An isoleucine on a strand, with an aspartate on one side and an arginine on the other, marks the binding site on large ribosomal subunit protein mL49 from Agaricomycetes. The binder is an 89-residue minibinder that meets this site with its second and third helices. No experiment stands behind the structures or outcomes here; all are predictions.

Target sequence: MRPRGLLKNARALTTSSVAASSSAPLQLAYDVPRNSNGSLPVYTDIRNGGTRHLTLIRNVEGNATRLADDIQQTLFPADSSEAARLKIRVHQNRHLILSGGRWKHSVVEWLSTKGF

Starting binder: DEFTEEDYLELKYQVYVKIRAGKRLIKEKEGKVGEENRYLVDDFLEFIDFVTYKIRRGVDAKELRDFLEEISDQYDFLLELFEEEERKN

A model of the two together, with the target as the first chain:
């Protein structure tokens, strides 16, 4: 019948690129539930007495590794300095730990555009 | 762009207010944090010590604004962390 993945906003590109022909339906393999205050669960943690900033995405449901891969590939343009600095670690298939910069605002915006 | 000495002193005051609020929150609630999350409380305590040290040596307004934002972000995180831990019993 109709593959749902062809309805993706950016992937549907009405002019040049067509929907991806990946081996699986284009649906998200993860969920990022909002916290008890109704906010996206994106937080700042600072280590080494102020010299290392971490951005945390907590309580991811489903495939957290896929979320990490999607963020790594699409948060910033591939040739940007931000993409080169961004490092993502997955903890217990539940939390993402992002380093290499101060990514909270970018991550919140990215999650919002995905519908979370 | 106009940044007065009074504005600087107010910023510094707000940083210290947030530091004291964070210490109080931890004193009241740290017993509820699980071992796997204890390092997040320690990270905050180390950071506010670092901020206190930097302010005593003298910092510019940009650093003070950054510190206030960073401390506030971590304070909000600790609040959510303690709420999560309470739900676990």

Each step makes substitutions in the parent sequence, the best design so far, and is judged against it.

With D43W, the binder is predicted to grip the target far worse. Binder Asp43 in helix 2 lies close to the like charge of target Asp45 but forms a salt bridge with target Arg47. Tryptophan leaves no reliable binding pose, perhaps because it gives up that bridge and adds bulk.

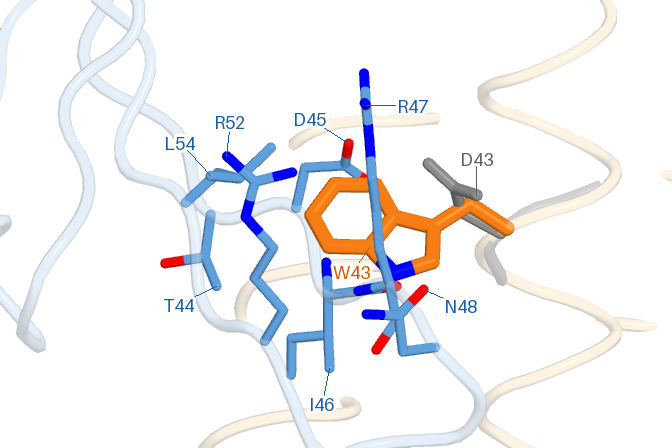
D43W overlaid on the parent pose near target Asp45 and Arg47, with the old side chain gray, the new one orange and target residues blue. Here and below, any dashes link polar atoms that lie close in one sampled model; the discussion ignores those that don't recur across predictions.

The binder is altered by D43H/L81P, and its predicted grip is greatly loosened. Histidine removes the charge that pairs with target Arg47, while proline replaces a leucine grazing target Arg58 and may distort helix 3. The complex is uncertain, and either substitution could be responsible.

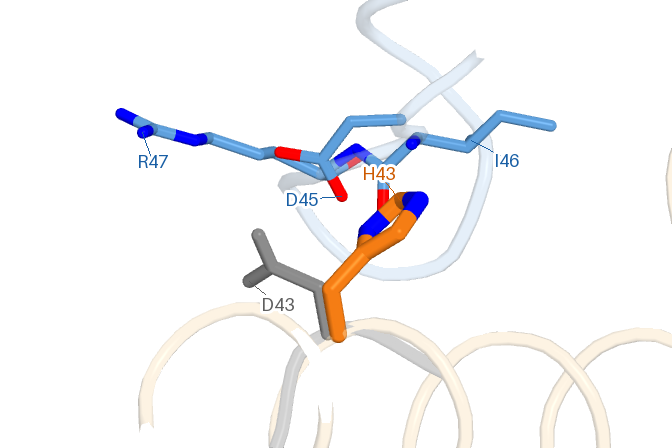
D43H overlaid on the parent pose beside target Asp45, Ile46 and Arg47.

For F50M/E80K/E83A, the computed verdict is strongly detrimental. Binder Phe50 rests on target Gly49 and Gly50, where the lack of side chains lets a flat ring approach the backbone. Binder Glu80 lies against target Asn35 and Tyr43 and, like binder Glu83, hydrogen bonds to target Ser36. Contacts with two loops are disturbed at once, and no dependable pose remains.

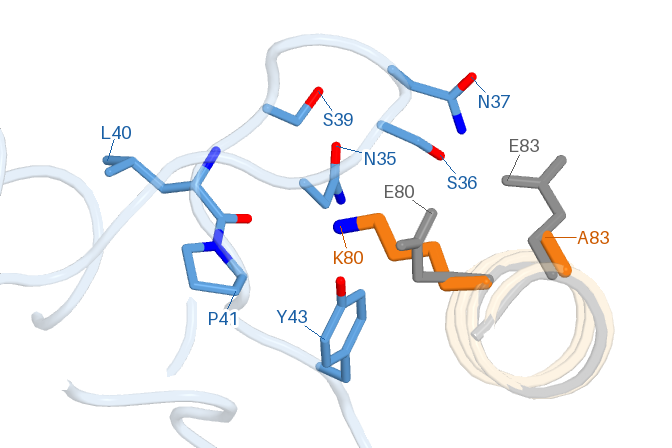
E80K/E83A overlaid on the parent pose near target Asn35, Ser36 and Tyr43.

With Q74E, the binder is expected to grip worse, and its placement becomes uncertain. Binder Gln74 in helix 3 leans on target Ile46. Glutamate has nearly the same shape, so the likely cost is a negative charge beside that hydrophobic side chain and the acidic target Asp45.

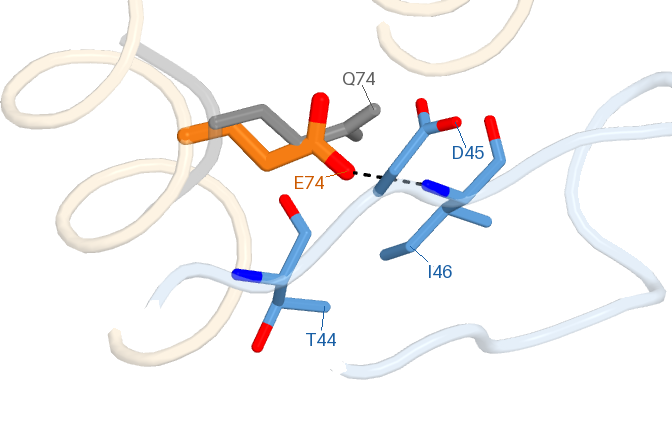
Q74E beside target Thr44, Asp45 and Ile46.

The next step is L81I, which tightens the predicted grip. Leucine only brushes target Arg58, whereas the branched isoleucine settles against it, plausibly a better fit. Binder Asn37 gains a hydrogen bond to that arginine, and binder Gln74 gains one to the backbone of target Thr44. In exchange, binder Tyr39 loses its packing against target Arg47, and binder Asp66 and Asp73 lose their salt bridges to target Arg102 and Lys104. L81I enters the parent sequence.

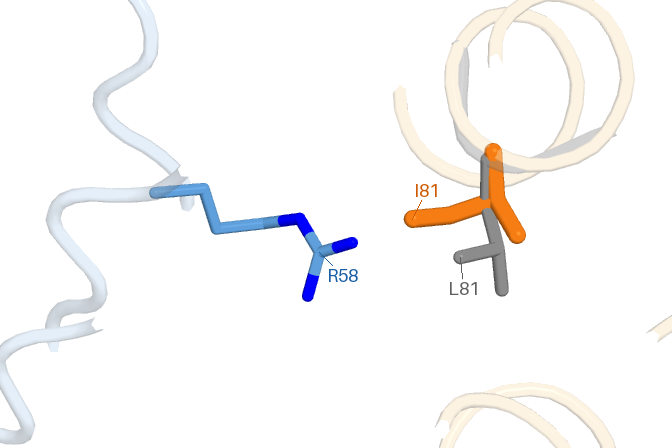
L81I beside target Arg58.

For E36L/D73N, the predicted verdict is strongly detrimental, with no trustworthy pose. Binder Glu36 in helix 2 makes a salt bridge to target Arg94, which leucine cannot do. Binder Asp73 now only skims target Lys104, so the lost bridge is the likelier cause, though the two are not separated.

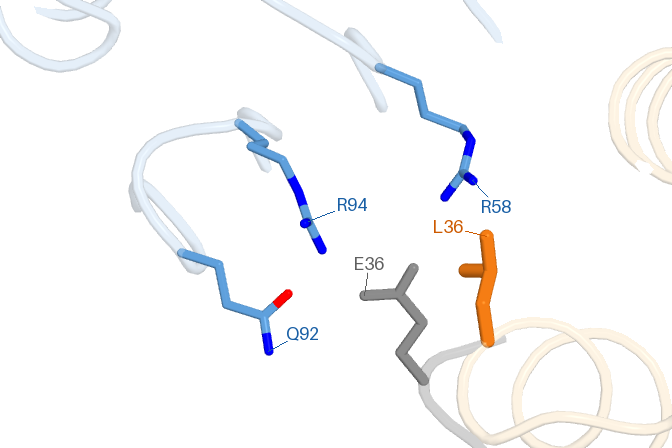
E36L overlaid on the parent pose near target Arg58, Gln92 and Arg94.

With E36D/D73E/F77D, the modelled grip is far worse. Binder Asp36 gives up the bridge to target Arg94, while the longer binder Glu73 hydrogen bonds to target Thr44. Binder Phe77 in helix 3 covers target Tyr43, Leu56 and Arg58; aspartate keeps only the tyrosine, adding a hydrogen bond to the target Thr44 backbone and a salt bridge to target Lys104. Binder Glu80 also loses contacts with target Asn35 and Ser36. The new polar bonds apparently do not repay these losses.

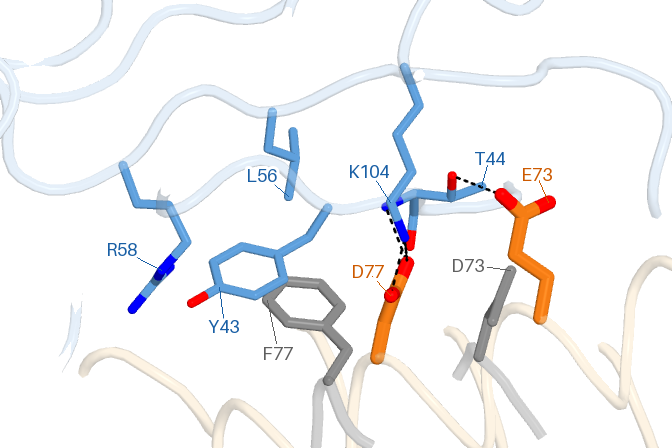
F77D/D73E among target Tyr43, Thr44, Leu56, Arg58 and Lys104.

The binder is altered by E80P, and its computed grip is much loosened. Binder Glu80 hydrogen bonds to both the side chain and backbone of target Ser36. A proline side chain can make neither bond and tends to bend a helix, which may explain why no clear pose emerges.

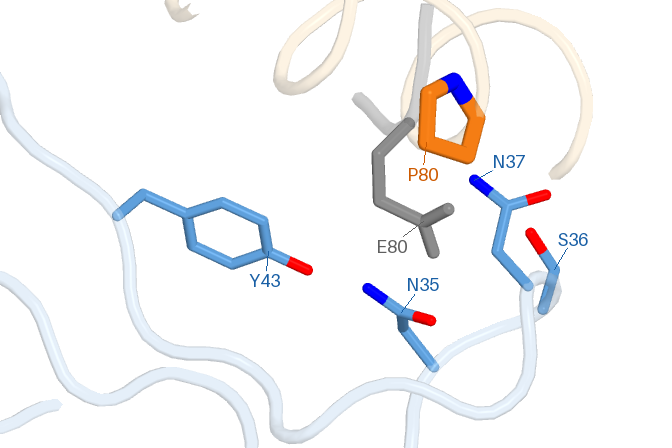
E80P overlaid on the parent pose near target Asn35, Ser36 and Tyr43.

The Y39P/E83A variant is predicted to be strongly detrimental. Binder Tyr39 lightly touches target Asp45, Arg47 and Leu56, binder Glu83 grazes target Ser36, and neither replacement keeps a lasting contact. Such small losses explain little. Proline may instead disturb helix 2, since nearby binder Asn37 and Leu40 lose their contacts with target Arg58 and Asp45.

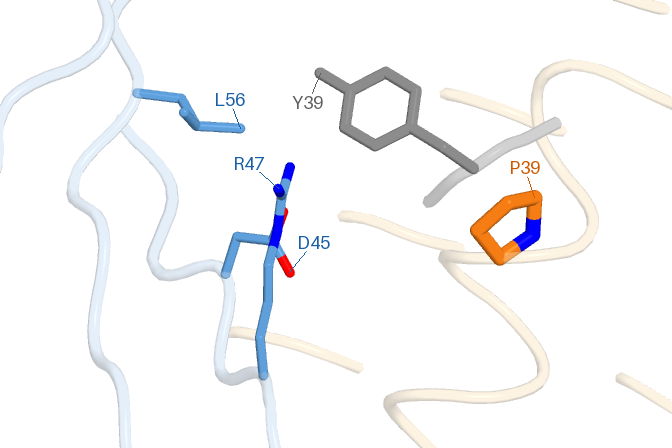
Y39P near target Asp45, Arg47 and Leu56.

With E70D/E84Q, the binder is predicted to grip far worse. Binder Asp70 keeps the glutamate's contact with target Ile46 and its bridge to target Arg102. Neutral binder Gln84, however, loses the salt bridge to target Arg58 and the hydrogen bond to target Asn59, and binder Asn37 and Ile81 also let go of that arginine. This points toward E84Q without isolating it.

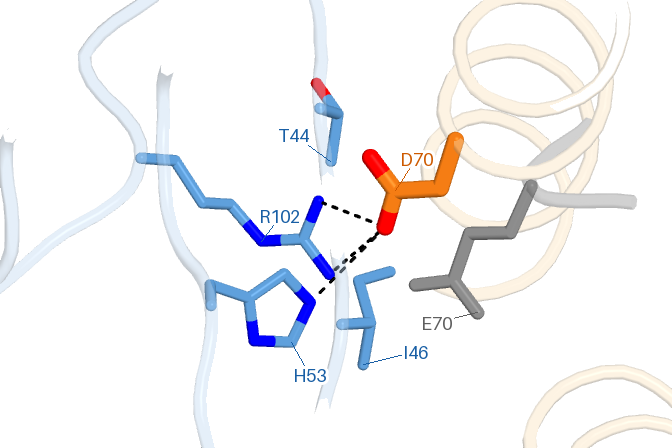
E70D among target Ile46, His53 and Arg102.

The next step is F47L/I81L, which sharply loosens the expected grip and leaves the pose unresolved. Binder Phe47 in helix 2 lies over target Ile46 and Gly50, a surface that leucine probably covers less well. I81L also undoes the earlier gain, so both may contribute.

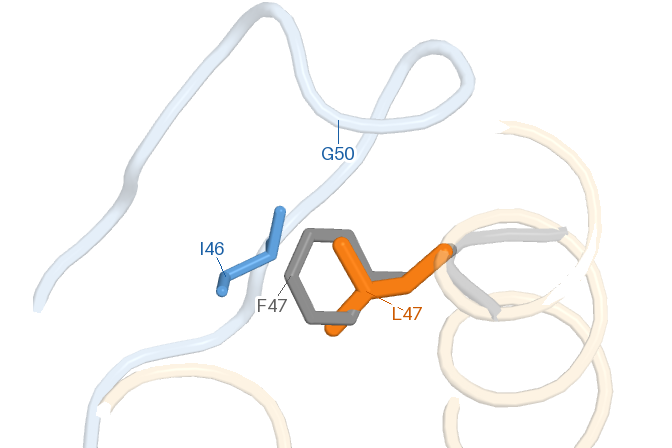
F47L overlaid on the parent pose beside target Ile46 and Gly50.

For E36D/D73E, the computed verdict is beneficial. Binder Asp36 trades the bridge to target Arg94 for a hydrogen bond to target Gln92, and binder Glu73 holds no persistent contact where aspartate skimmed target Lys104. These contacts do not explain the gain. Both substitutions join the parent sequence. The earlier E36D/D73E/F77D variant differs only by F77D, which therefore accounts for its large drop.

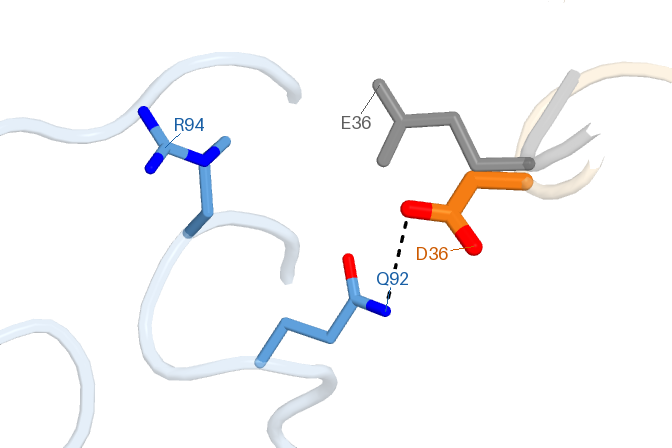
E36D near target Gln92 and Arg94.

With D43W/F77G, the predicted grip is far worse, and the binder cannot be placed reliably. Tryptophan again removes the partner of target Arg47. Glycine strips away the ring covering target Tyr43, Leu56 and Arg58, and may also make helix 3 less stable.

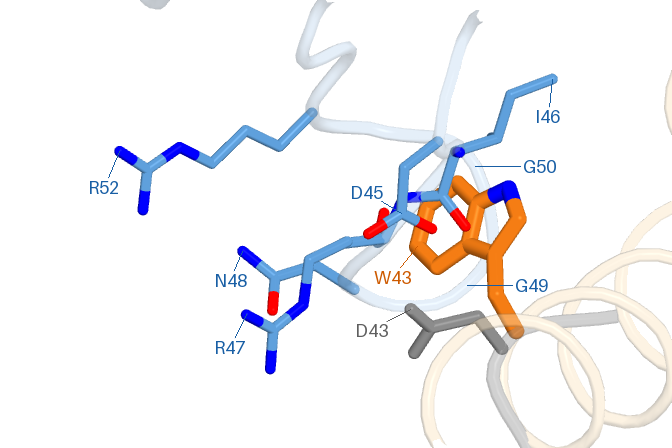
D43W overlaid on the parent pose near target Asp45, Arg47 and Arg52.

The binder is altered by F77D/R87K, and its modelled grip is greatly loosened. Binder Lys87, like the arginine before it, only grazes target Ser36. Binder Asp77 again exchanges broad packing for bonds to target Thr44 and Lys104, while binder Glu80 loses its hydrogen bonds to target Ser36. The position favored by aspartate may suit that glutamate poorly.

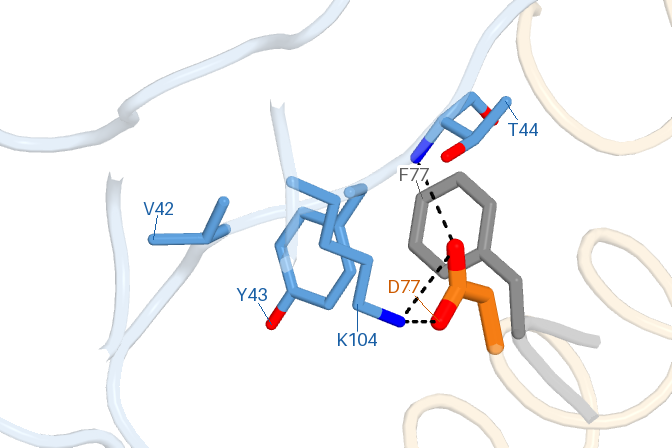
F77D near target Tyr43, Thr44 and Lys104, with the parent binder overlaid on the new pose.

For F47Y/D60T/F77D, the predicted verdict is strongly detrimental. Binder Tyr47 still covers target Ile46 and Gly50, and binder position 60, in a loop, makes no stable contact before or after. Suspicion falls on binder Asp77, which repeats its polar bonds as binder Glu80 loses contacts with target Asn35 and Ser36.

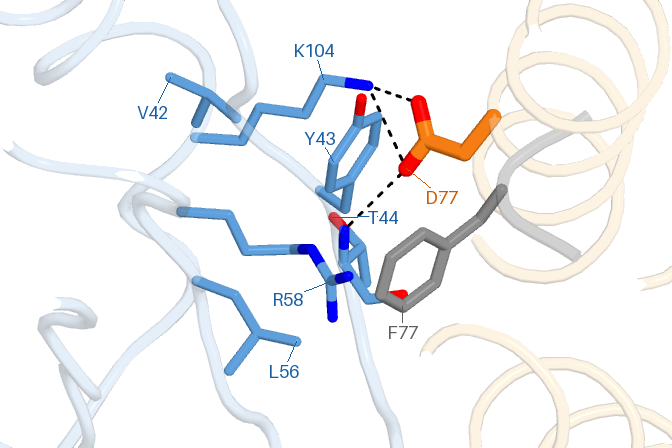
F77D among target Val42, Tyr43, Thr44, Leu56, Arg58 and Lys104.

With D60T/E70N/F77D, the binder is expected to grip far worse. Binder Thr60 stays out of the interface, and binder Asn70 touches target Ile46 but forfeits the salt bridge to target Arg102. Binder Asp77 behaves as before, while binder Phe50 slips off target Gly50 and binder Glu80 off target Asn35. Lost charge pairing and lost packing could both matter.

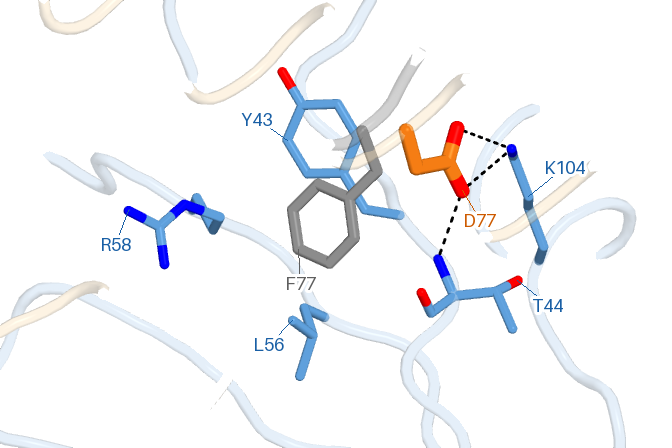
F77D beside target Tyr43, Thr44, Leu56, Arg58 and Lys104.

The binder is altered by F77D/E80D/E84D, and its predicted grip is tightened. Binder Asp77 makes the same contacts with target Tyr43, Thr44 and Lys104, but its neighbors along helix 3 are now shorter. Binder Asp80 leaves target Ser36 to hydrogen bond with target Asn35, Asn37 and Ser39. Binder Asp84 leaves target Arg58 and Asn59, rests on target Asn35 and takes over the bonds to target Ser36. The shorter acids plausibly let the helix engage this loop and the strand together, although neither is tested alone. All three substitutions are kept.

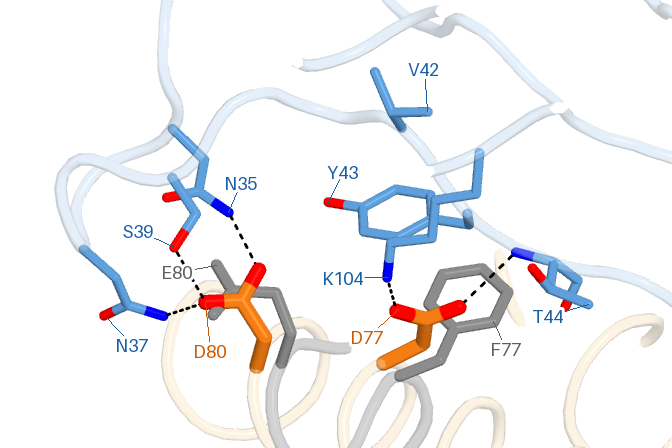
E80D/F77D near target Asn35, Asn37, Ser39, Tyr43, Thr44 and Lys104, with the parent binder overlaid on the new pose.

The best design overall carries E36D/D73E/F77D/E80D/L81I/E84D. It is predicted to bind far better than the starting binder, with a confidently modelled interface.

Final binder: DEFTEEDYLELKYQVYVKIRAGKRLIKEKEGKVGEDNRYLVDDFLEFIDFVTYKIRRGVDAKELRDFLEEISEQYDDLLDIFEDEERKN

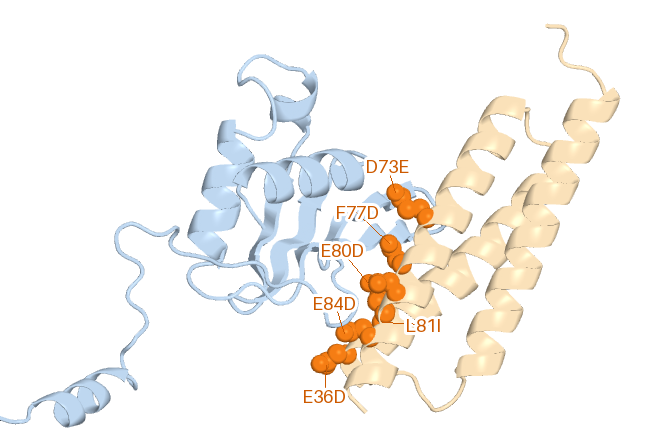
The whole final complex, with the target pale blue, the binder pale orange and side chains that differ from the start as orange spheres.

The predictions favor a binder that covers target Ile46 and the nearby glycines with uncharged side chains, here binder Phe47, Phe50 and Gln74, and offers acids to the surrounding basic residues. Binder Asp43 pairs with target Arg47, and binder Glu69 and Glu70 with target Arg102. Isoleucine is preferred to leucine at binder position 81, where it ends up against target Tyr43. Binder Asp36 and Glu73 are favored as a pair, and the latter finally hydrogen bonds to target Thr44.

Along helix 3, the predictions favor aspartates at binder positions 77, 80 and 84 as a set, the first reaching target Thr44 and Lys104 and the others the target loop from Asn35 to Ser39. While binder positions 80 and 84 remain glutamate, phenylalanine is much the better choice at 77. The variants to avoid, on these predictions, put proline in either contact helix, tryptophan at binder position 43 or a negative charge at 74, or replace interface acids with neutral or basic side chains.